The target is a DUF4362 domain-containing protein from an unclassified Psychrobacillus.

Target sequence: MKKEFMFIFVFLMLLIGCQEEGSVIQSQLPSVPDYTPSSEDIVDTHGDLQNFNRFEEFLSNLNNEQKDNIRIVTYTTEGDPILRDLAYDGKVIISKLDTRRDHFGAGSLKTTSCTSLVTVQSKTRTDYELEGCQEEYDKNVLVIHH

Starting binder: SREERRRYVQFAIYQLEGYINELEAQPGLSRRARQKRLARIRRVFIRLLREGGGVMTPEDRAEVQELIERYRALLAQ

Predicted structure:
């Protein structure tokens, strides 16, 4: 009981700093069309995963050095879609991260070449991470909570 | 439902980790760009508490507390 009040009090102290809560953040990117996931997409809606079998198939193809490509659509906590395309050509994984529809972020198109995709497990979750990337930002592509 | 709120809590923690990691890795941001990212992180914390606070486990609370400390360090820079 006291621990829950202390926890709430600490978060309330975060609000006291007179920080103005921003309204809708103005987008600096050109307007892009809305995106509706296709049936082929892996979709992560705040931890509710759709079509995870397709991701497992991609992992199997990586392990067998077979060409493959997927799109992972992750919705931000604000509800905007982030698109990540992974294309494996038999040697390297090309990651294209499209955040142009993220109205609360800076928005960008980032492309990098990576050598592998690894599984990092902990007690509470499994992370799938790109490794050996020319650009090391945004290496986590999907998380599964147990 | 409770299950949906549990998934939301776990996902929001993961998103906060990502946003904090990105900001820690970019010390050269302009003051305006930095403030924009800090404001987003703050809003995600507030929403996490409002919508997920009732279903957070002790482990979730520990993770959130560590993220708050990292966030406060970023505010102090």
């Amino acid at each position: 009981m006291k621990k829950e009040f202390m926890f709430i009090f600490v978060f309330l102290m975060l609000l006291i700093g007179c920080q103005e809560e921003g309204s809708v953040i103005q987008s600096q990117l050109p307007s892009v069309p809305d995106y509706t996931p296709s049936s082929e997409d892996i979709v992560d809606t705040h931890g509710d995963l759709q079509n995870f079998n397709r991701f497992e198939e991609f992992l199997s193809n990586l392990n067998n050095e077979q060409k493959d490509n997927i799109r992972i659509v992750t919705y931000t906590t604000e509800g905007d879609p982030i698109l990540r395309d992974l294309a494996y050509d038999g040697k390297v994984i090309i990651s294209k991260l499209d955040t142009r529809r993220d109205h609360f972020g800076a928005g960008s198109l980032k492309t990098t070449s990576c050598t592998s995709l690894v599984t990092v497990q902990s007690k509470t979750r499994t992370d799938y991470e790109l490794e050996g990337c020319q650009e090391e930002y945004d290496k986590n592509v999907l998380v599964i909570h147990h | 439902s409770r299950e949906e709120r549990r998934r939301y809590v776990q996902f929001a923690i993961y998103q906060l980790e990502g946003y904090i990691n990105e900001l820690e890795a970019q010390p050269g941001l302009s003051r305006r760009a930095r403030q924009k990212r800090l404001a987003r992180i703050r809003r995600v914390f507030i929403r996490l508490l409002r919508e997920g606070g009732g279903v957070m486990t002790p482990e979730d609370r520990a993770e959130v507390q560590e993220l708050i400390e990292r966030y406060r360090a970023l505010l102090a820079q």

Every structure and every effect described here comes from computer prediction, not from measurement.

The first variant combines Y19Q and R43H. The binder's Tyr19 grazes target Thr76 and Glu78, while its Arg43 rests against target Glu21 and Phe104. The substitutions are predicted to reduce affinity sharply, and no reliable bound arrangement emerges. Histidine lacks arginine's reach and dependable positive charge, which could matter beside a glutamate, but either mutation may be responsible.

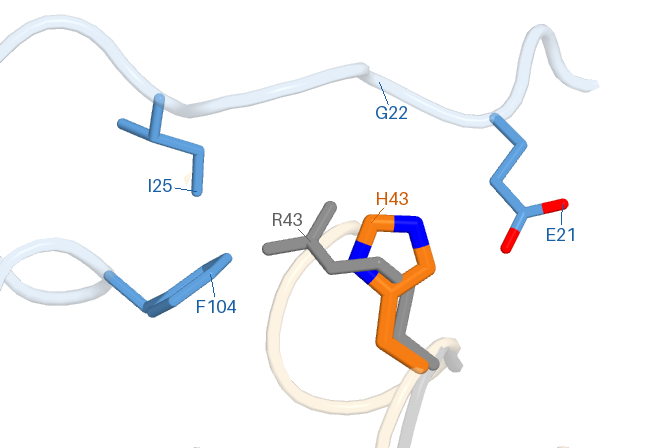
R43H overlaid on the earlier pose near target Glu21 and Phe104, with the old side chain gray, the new one orange and target residues blue. Here and below, any dashes link polar atoms that lie close in one sampled model; the text counts only contacts that most of the models share.

Next come Q10H and V44K. On the binder, Gln10 packs against target His145 and Val44 lightly touches target Thr77 and Glu78. This variant is expected to bind much less strongly. Its placement is uncertain, so new contacts cannot be read; a long, charged lysine may fit poorly where a compact valine sat.

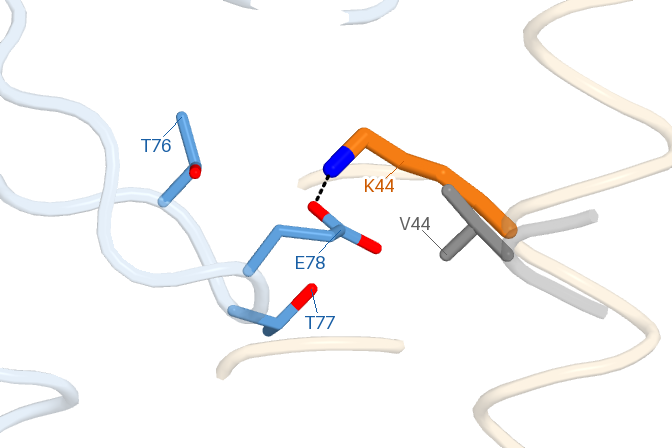
V44K beside target Thr76, Thr77 and Glu78.

Q15N and R72N alter the binder's Gln15, which lies against target Thr77, and Arg72, which just reaches target Leu14. Calculations indicate that the pair strongly disfavors complex formation, with no convincing docking. Asparagine keeps glutamine's amide but is one carbon shorter and less suited to helices, so both reach and stability could suffer.

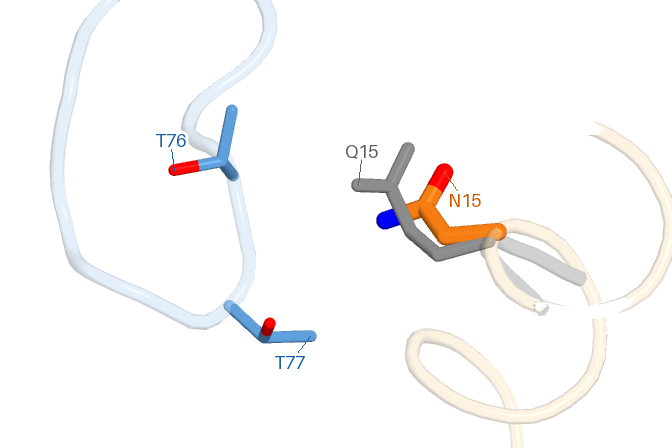
Q15N overlaid on the earlier pose, with target Thr76 and Thr77.

R7M and E59Q each remove a charge at the edge of the interface. Binder Arg7 skims target His46, Gly47 and Asp48, and binder Glu59 skims target Thr124. Predicted affinity turns out far lower, and the binder finds no clear position. Lost attraction to Asp48 is conceivable, but such faint contacts hardly explain so large a drop.

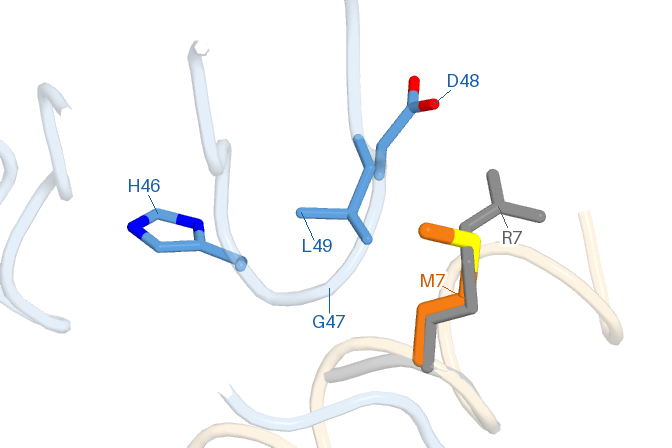
R7M overlaid on the earlier pose, with target His46, Gly47, Asp48 and Leu49.

Q10L returns to the binder glutamine against target His145, paired with A25F at a position without lasting target contact. In this variant, modelled recognition of the target is poorer. Leucine still packs on His145 and the new phenylalanine finds no stable partner, so the contacts leave the decline unexplained.

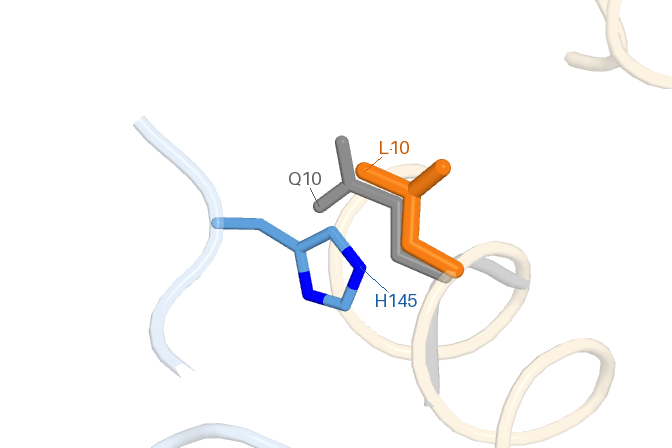
Q10L next to target His145.

R40E and R61L replace two binder arginines. Arg40, in the second helix, forms salt bridges with target Glu78 and Asp102 and leans on Phe104; Arg61, in the third, lies against target Phe7. With these mutations, the binder is predicted to rank far below the incumbent, which is still the starting design. No trustworthy pose remains. A glutamate facing two acidic residues would turn attraction into repulsion, making R40E the natural suspect, though it is not tested alone.

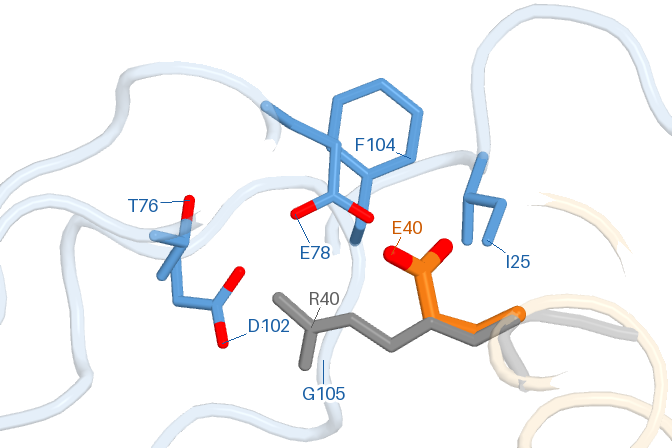
R40E overlaid on the earlier pose, with target Glu78, Asp102 and Phe104.

K36E and R47N both fall in the binder's second helix, where Lys36 packs against target Ile25 and Arg47 hydrogen bonds to the backbone of target Thr77. The substitutions greatly reduce predicted affinity. Neither new residue keeps a consistent contact. The helix also loses positive charge, which may weaken its attraction to the acidic patch nearby.

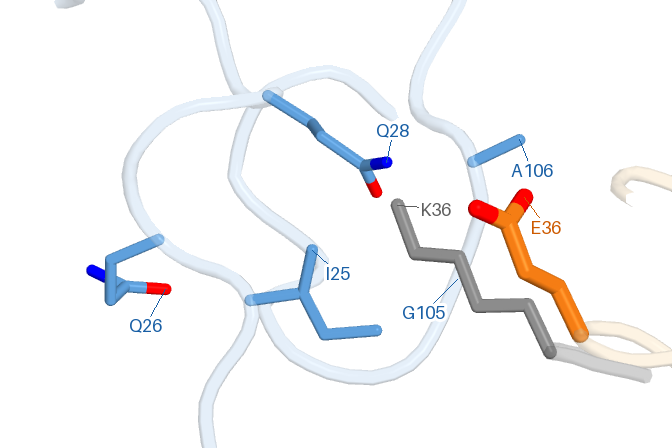
K36E near target Ile25, Gly105 and Ala106.

F11L and Q15H sit one turn apart in the binder's first helix. Phe11 nestles against target His46, Thr74 and Thr77, and Gln15 shares Thr77. This variant is predicted to bind far less strongly, and its docking cannot be pinned down. Leucine may fail to fill the space of a flat aromatic ring, or histidine may be an awkward neighbor for the threonine.

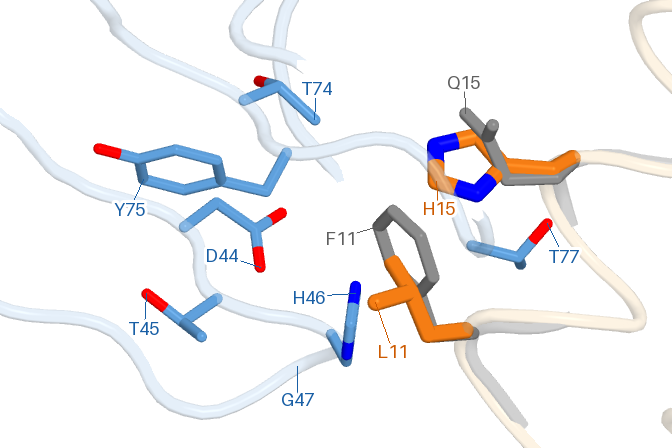
F11L and Q15H overlaid on the earlier pose, with target His46, Thr74, Tyr75 and Thr77.

F11W enlarges that same ring, while R43N shortens the binder arginine lying on target Glu21 and Phe104. Calculations indicate that the combination disfavors complex formation. Tryptophan keeps target His46 and Thr77 but trades Thr74 for Gly47, and the asparagine loses touch with the target. The binder shifts: its Tyr14 leaves target Asn140 for Arg125 and His145, and its Glu17 loses a salt bridge to Arg125. The bigger ring may be nudging the helix out of place.

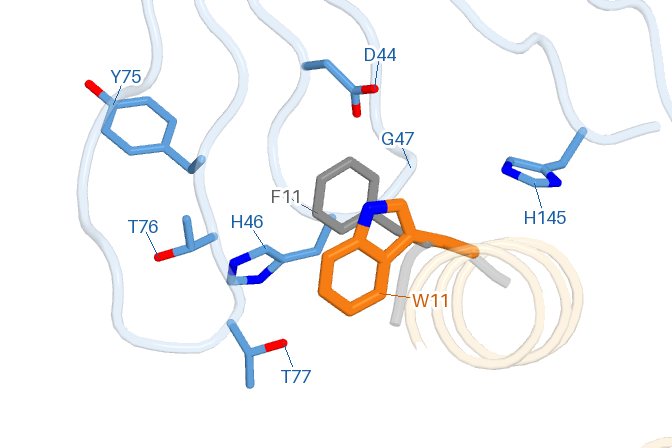
F11W among target His46, Gly47 and Thr77.

E17Y replaces the binder glutamate that pairs with target Arg125, and M56F alters a loop residue with no regular target contact. Computed affinity comes out much lower. The pose moves, and neither aromatic side chain settles on the target. Tyrosine cannot supply a negative charge, so the missing salt bridge is a plausible cause.

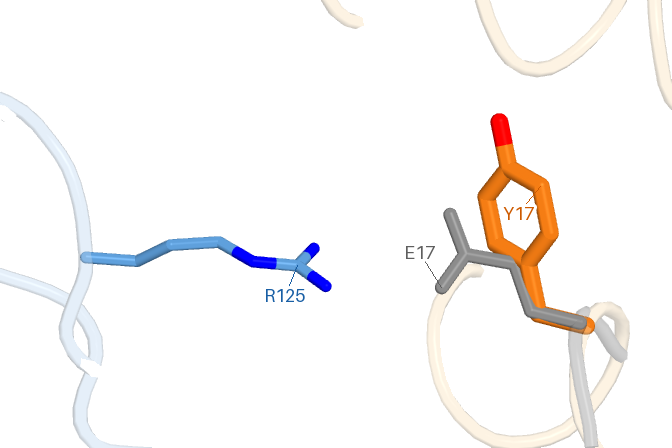
E17Y and target Arg125.

L49P and R61K concern the target's hydrophobic N-terminal segment, where binder Leu49 touches Phe11 and binder Arg61 touches Phe7. Predicted recognition of the target is poorer. Both contacts disappear, as does the hydrogen bond from binder Arg47 to target Thr77. Proline has no backbone NH to donate and may distort the helix that carries Arg47.

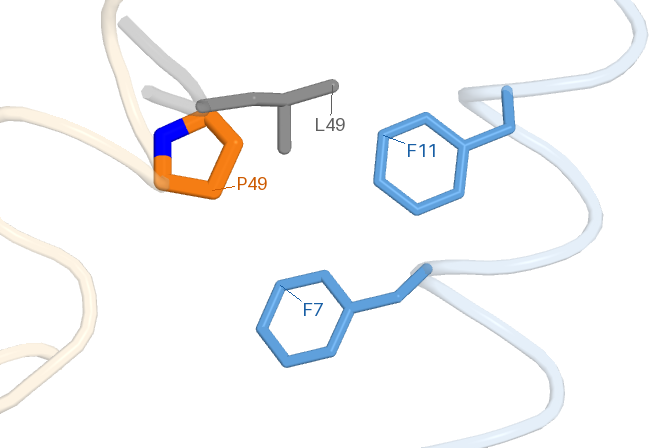
L49P with target Phe7 and Phe11.

R47I and R72I put isoleucine in place of the binder arginine bonded to the backbone of target Thr77 and the one brushing target Leu14. The binder is now expected to rank above the incumbent, and both mutations are carried forward. Ile47 only grazes target Glu78, and Ile72 has no persistent partner. However, binder Tyr8 now hydrogen bonds to the Thr77 backbone, and binder Val44 packs against that residue. The benefit may come from this reseating, and Arg47's bond appears replaceable.

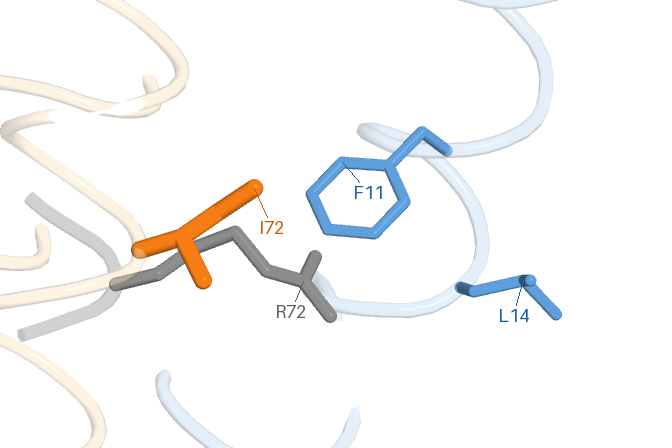
R72I near target Phe11 and Leu14.

On the new incumbent, R42H changes a binder residue at the fringe of target Gln19, and I72N changes the unengaged isoleucine. The substitutions are predicted to be roughly neutral for affinity and are not kept. Histidine rests on target Leu15, while asparagine stays clear of the target. This suggests that the previous gain does not depend on isoleucine at position 72.

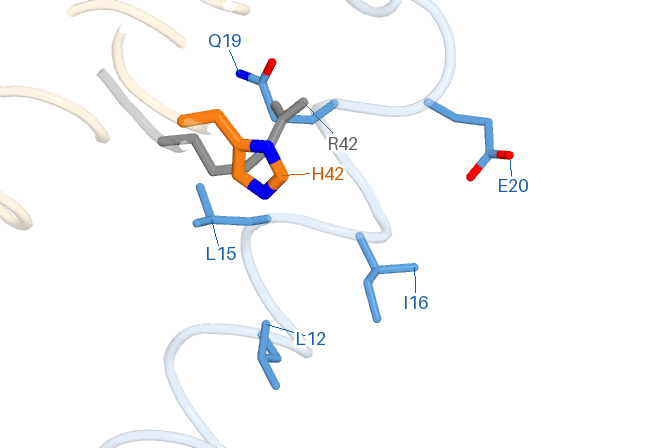
R42H near target Leu15 and Gln19.

E22D shortens a binder glutamate close to the like-charged target Asp138, and R61N replaces an arginine now lying on target Phe5. This variant is predicted to bind more strongly, and it becomes the incumbent. Asp22 packs against Asp138 despite their shared charge, while Asn61 merely brushes target Lys3 and Met6. The pose shifts, letting binder Arg40 hydrogen bond to the backbone of target Phe104 and binder Arg43 pack on target Glu78. That closer fit may outweigh the packing lost at target Thr77 and a new approach of binder Arg37 to the like-charged target Lys110. Neither mutation can be credited separately.

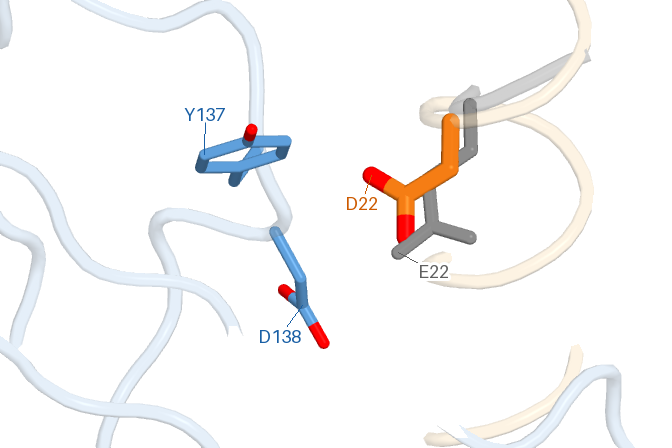
E22D beside target Tyr137 and Asp138.

Q10P and N21D alter the binder's first helix, at the glutamine against target His145 and an asparagine with no settled contact. Calculations indicate that they disfavor complex formation. Proline still touches His145, and the aspartate remains unengaged. Although some contacts form nearby, binder Tyr8 loses its bond to target Thr77, Phe11 loses target Tyr75, and Tyr14 loses target Asn140. A proline-induced distortion could account for these changes along the helix.

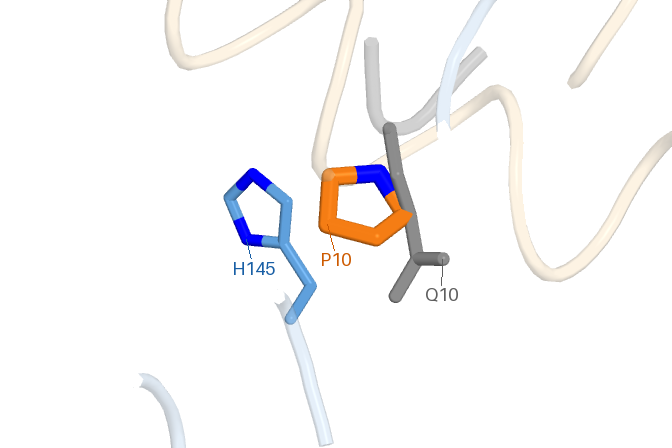
Q10P against target His145.

Q10P appears again with K36R, at a binder lysine that now skirts target Gly105 and Ala106. Predicted affinity turns out lower. The arginine only glances off target Ile25, and proline keeps His145. Binder Phe11 again loses target Tyr75, and the salt bridge from binder Glu17 to target Arg125 breaks. Two similar results with different partners point toward the proline.

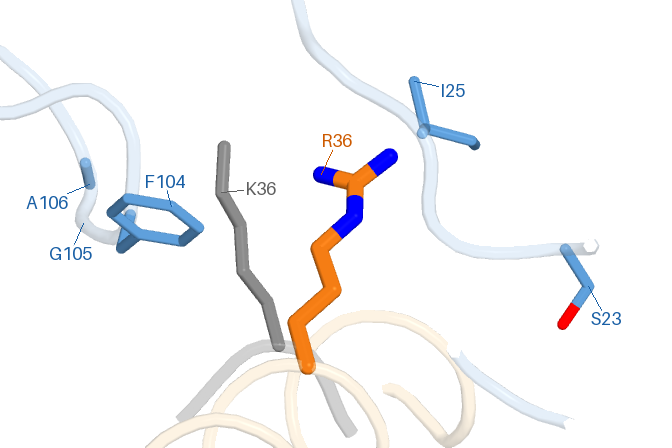
K36R near target Ile25, Gly105 and Ala106.

R42K and D60N are conservative swaps, at a binder arginine resting on target Met13 and an aspartate without sustained target contact. Modelled recognition of the target is essentially intact, and the incumbent stays. Lysine lies against target Leu15 and Gln19, Asn60 remains unengaged, and the pose shifts with gains and losses that seem to cancel. Position 42 appears tolerant, having also accepted histidine.

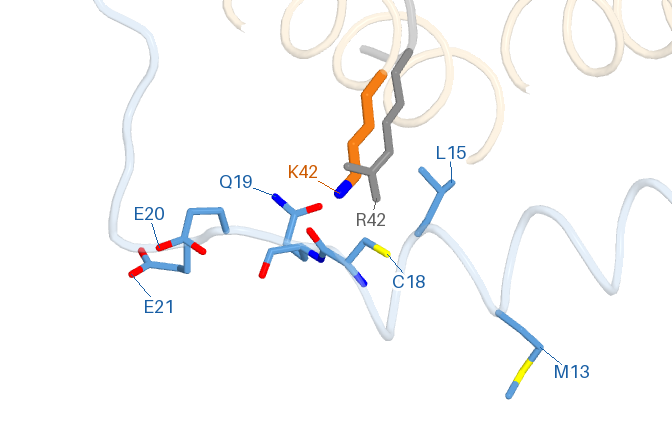
R42K near target Met13, Leu15 and Gln19.

The best design overall carries R47I, R72I, E22D and R61N. It is predicted to bind far better than the starting design, with a confidently modelled interface.

Final binder: SREERRRYVQFAIYQLEGYINDLEAQPGLSRRARQKRLARIRRVFIILLREGGGVMTPEDNAEVQELIERYIALLAQ

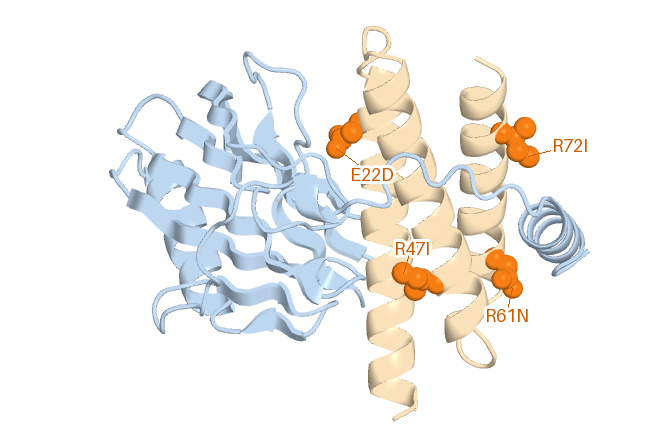
The final complex, with the target pale blue, the binder pale orange and side chains that differ from the start shown as orange spheres.

What the predictions favor is an unbroken first helix laid across the target's His46 and Thr74 to Thr77 region. Binder Phe11 sits at its center, and variants with either leucine or tryptophan there fare worse. Around it, Tyr8 and Gln15 hydrogen bond to the backbone of target Thr77, Tyr14 covers target Asn140 and Val143, and Gln10 meets target His145. Since mutations always come in pairs, these individual preferences are inferences.

The favored charges are an acid at binder position 17 for target Arg125, and long, positive side chains at 40 and 43 for the patch formed by target Glu78, Asp102 and Phe104. Isoleucine at 47, aspartate at 22 and asparagine at 61 accompany the predicted gains, while 42 and 72 look flexible. Binder Phe45, Leu49, Val64, Ile68 and Tyr71 offer a nonpolar face to the target's N-terminal helix, although partners there vary between models. The predictions argue against prolines in the contacting helices, against reversing positive charges in the second helix, and against giving up the salt bridges at positions 17 and 40.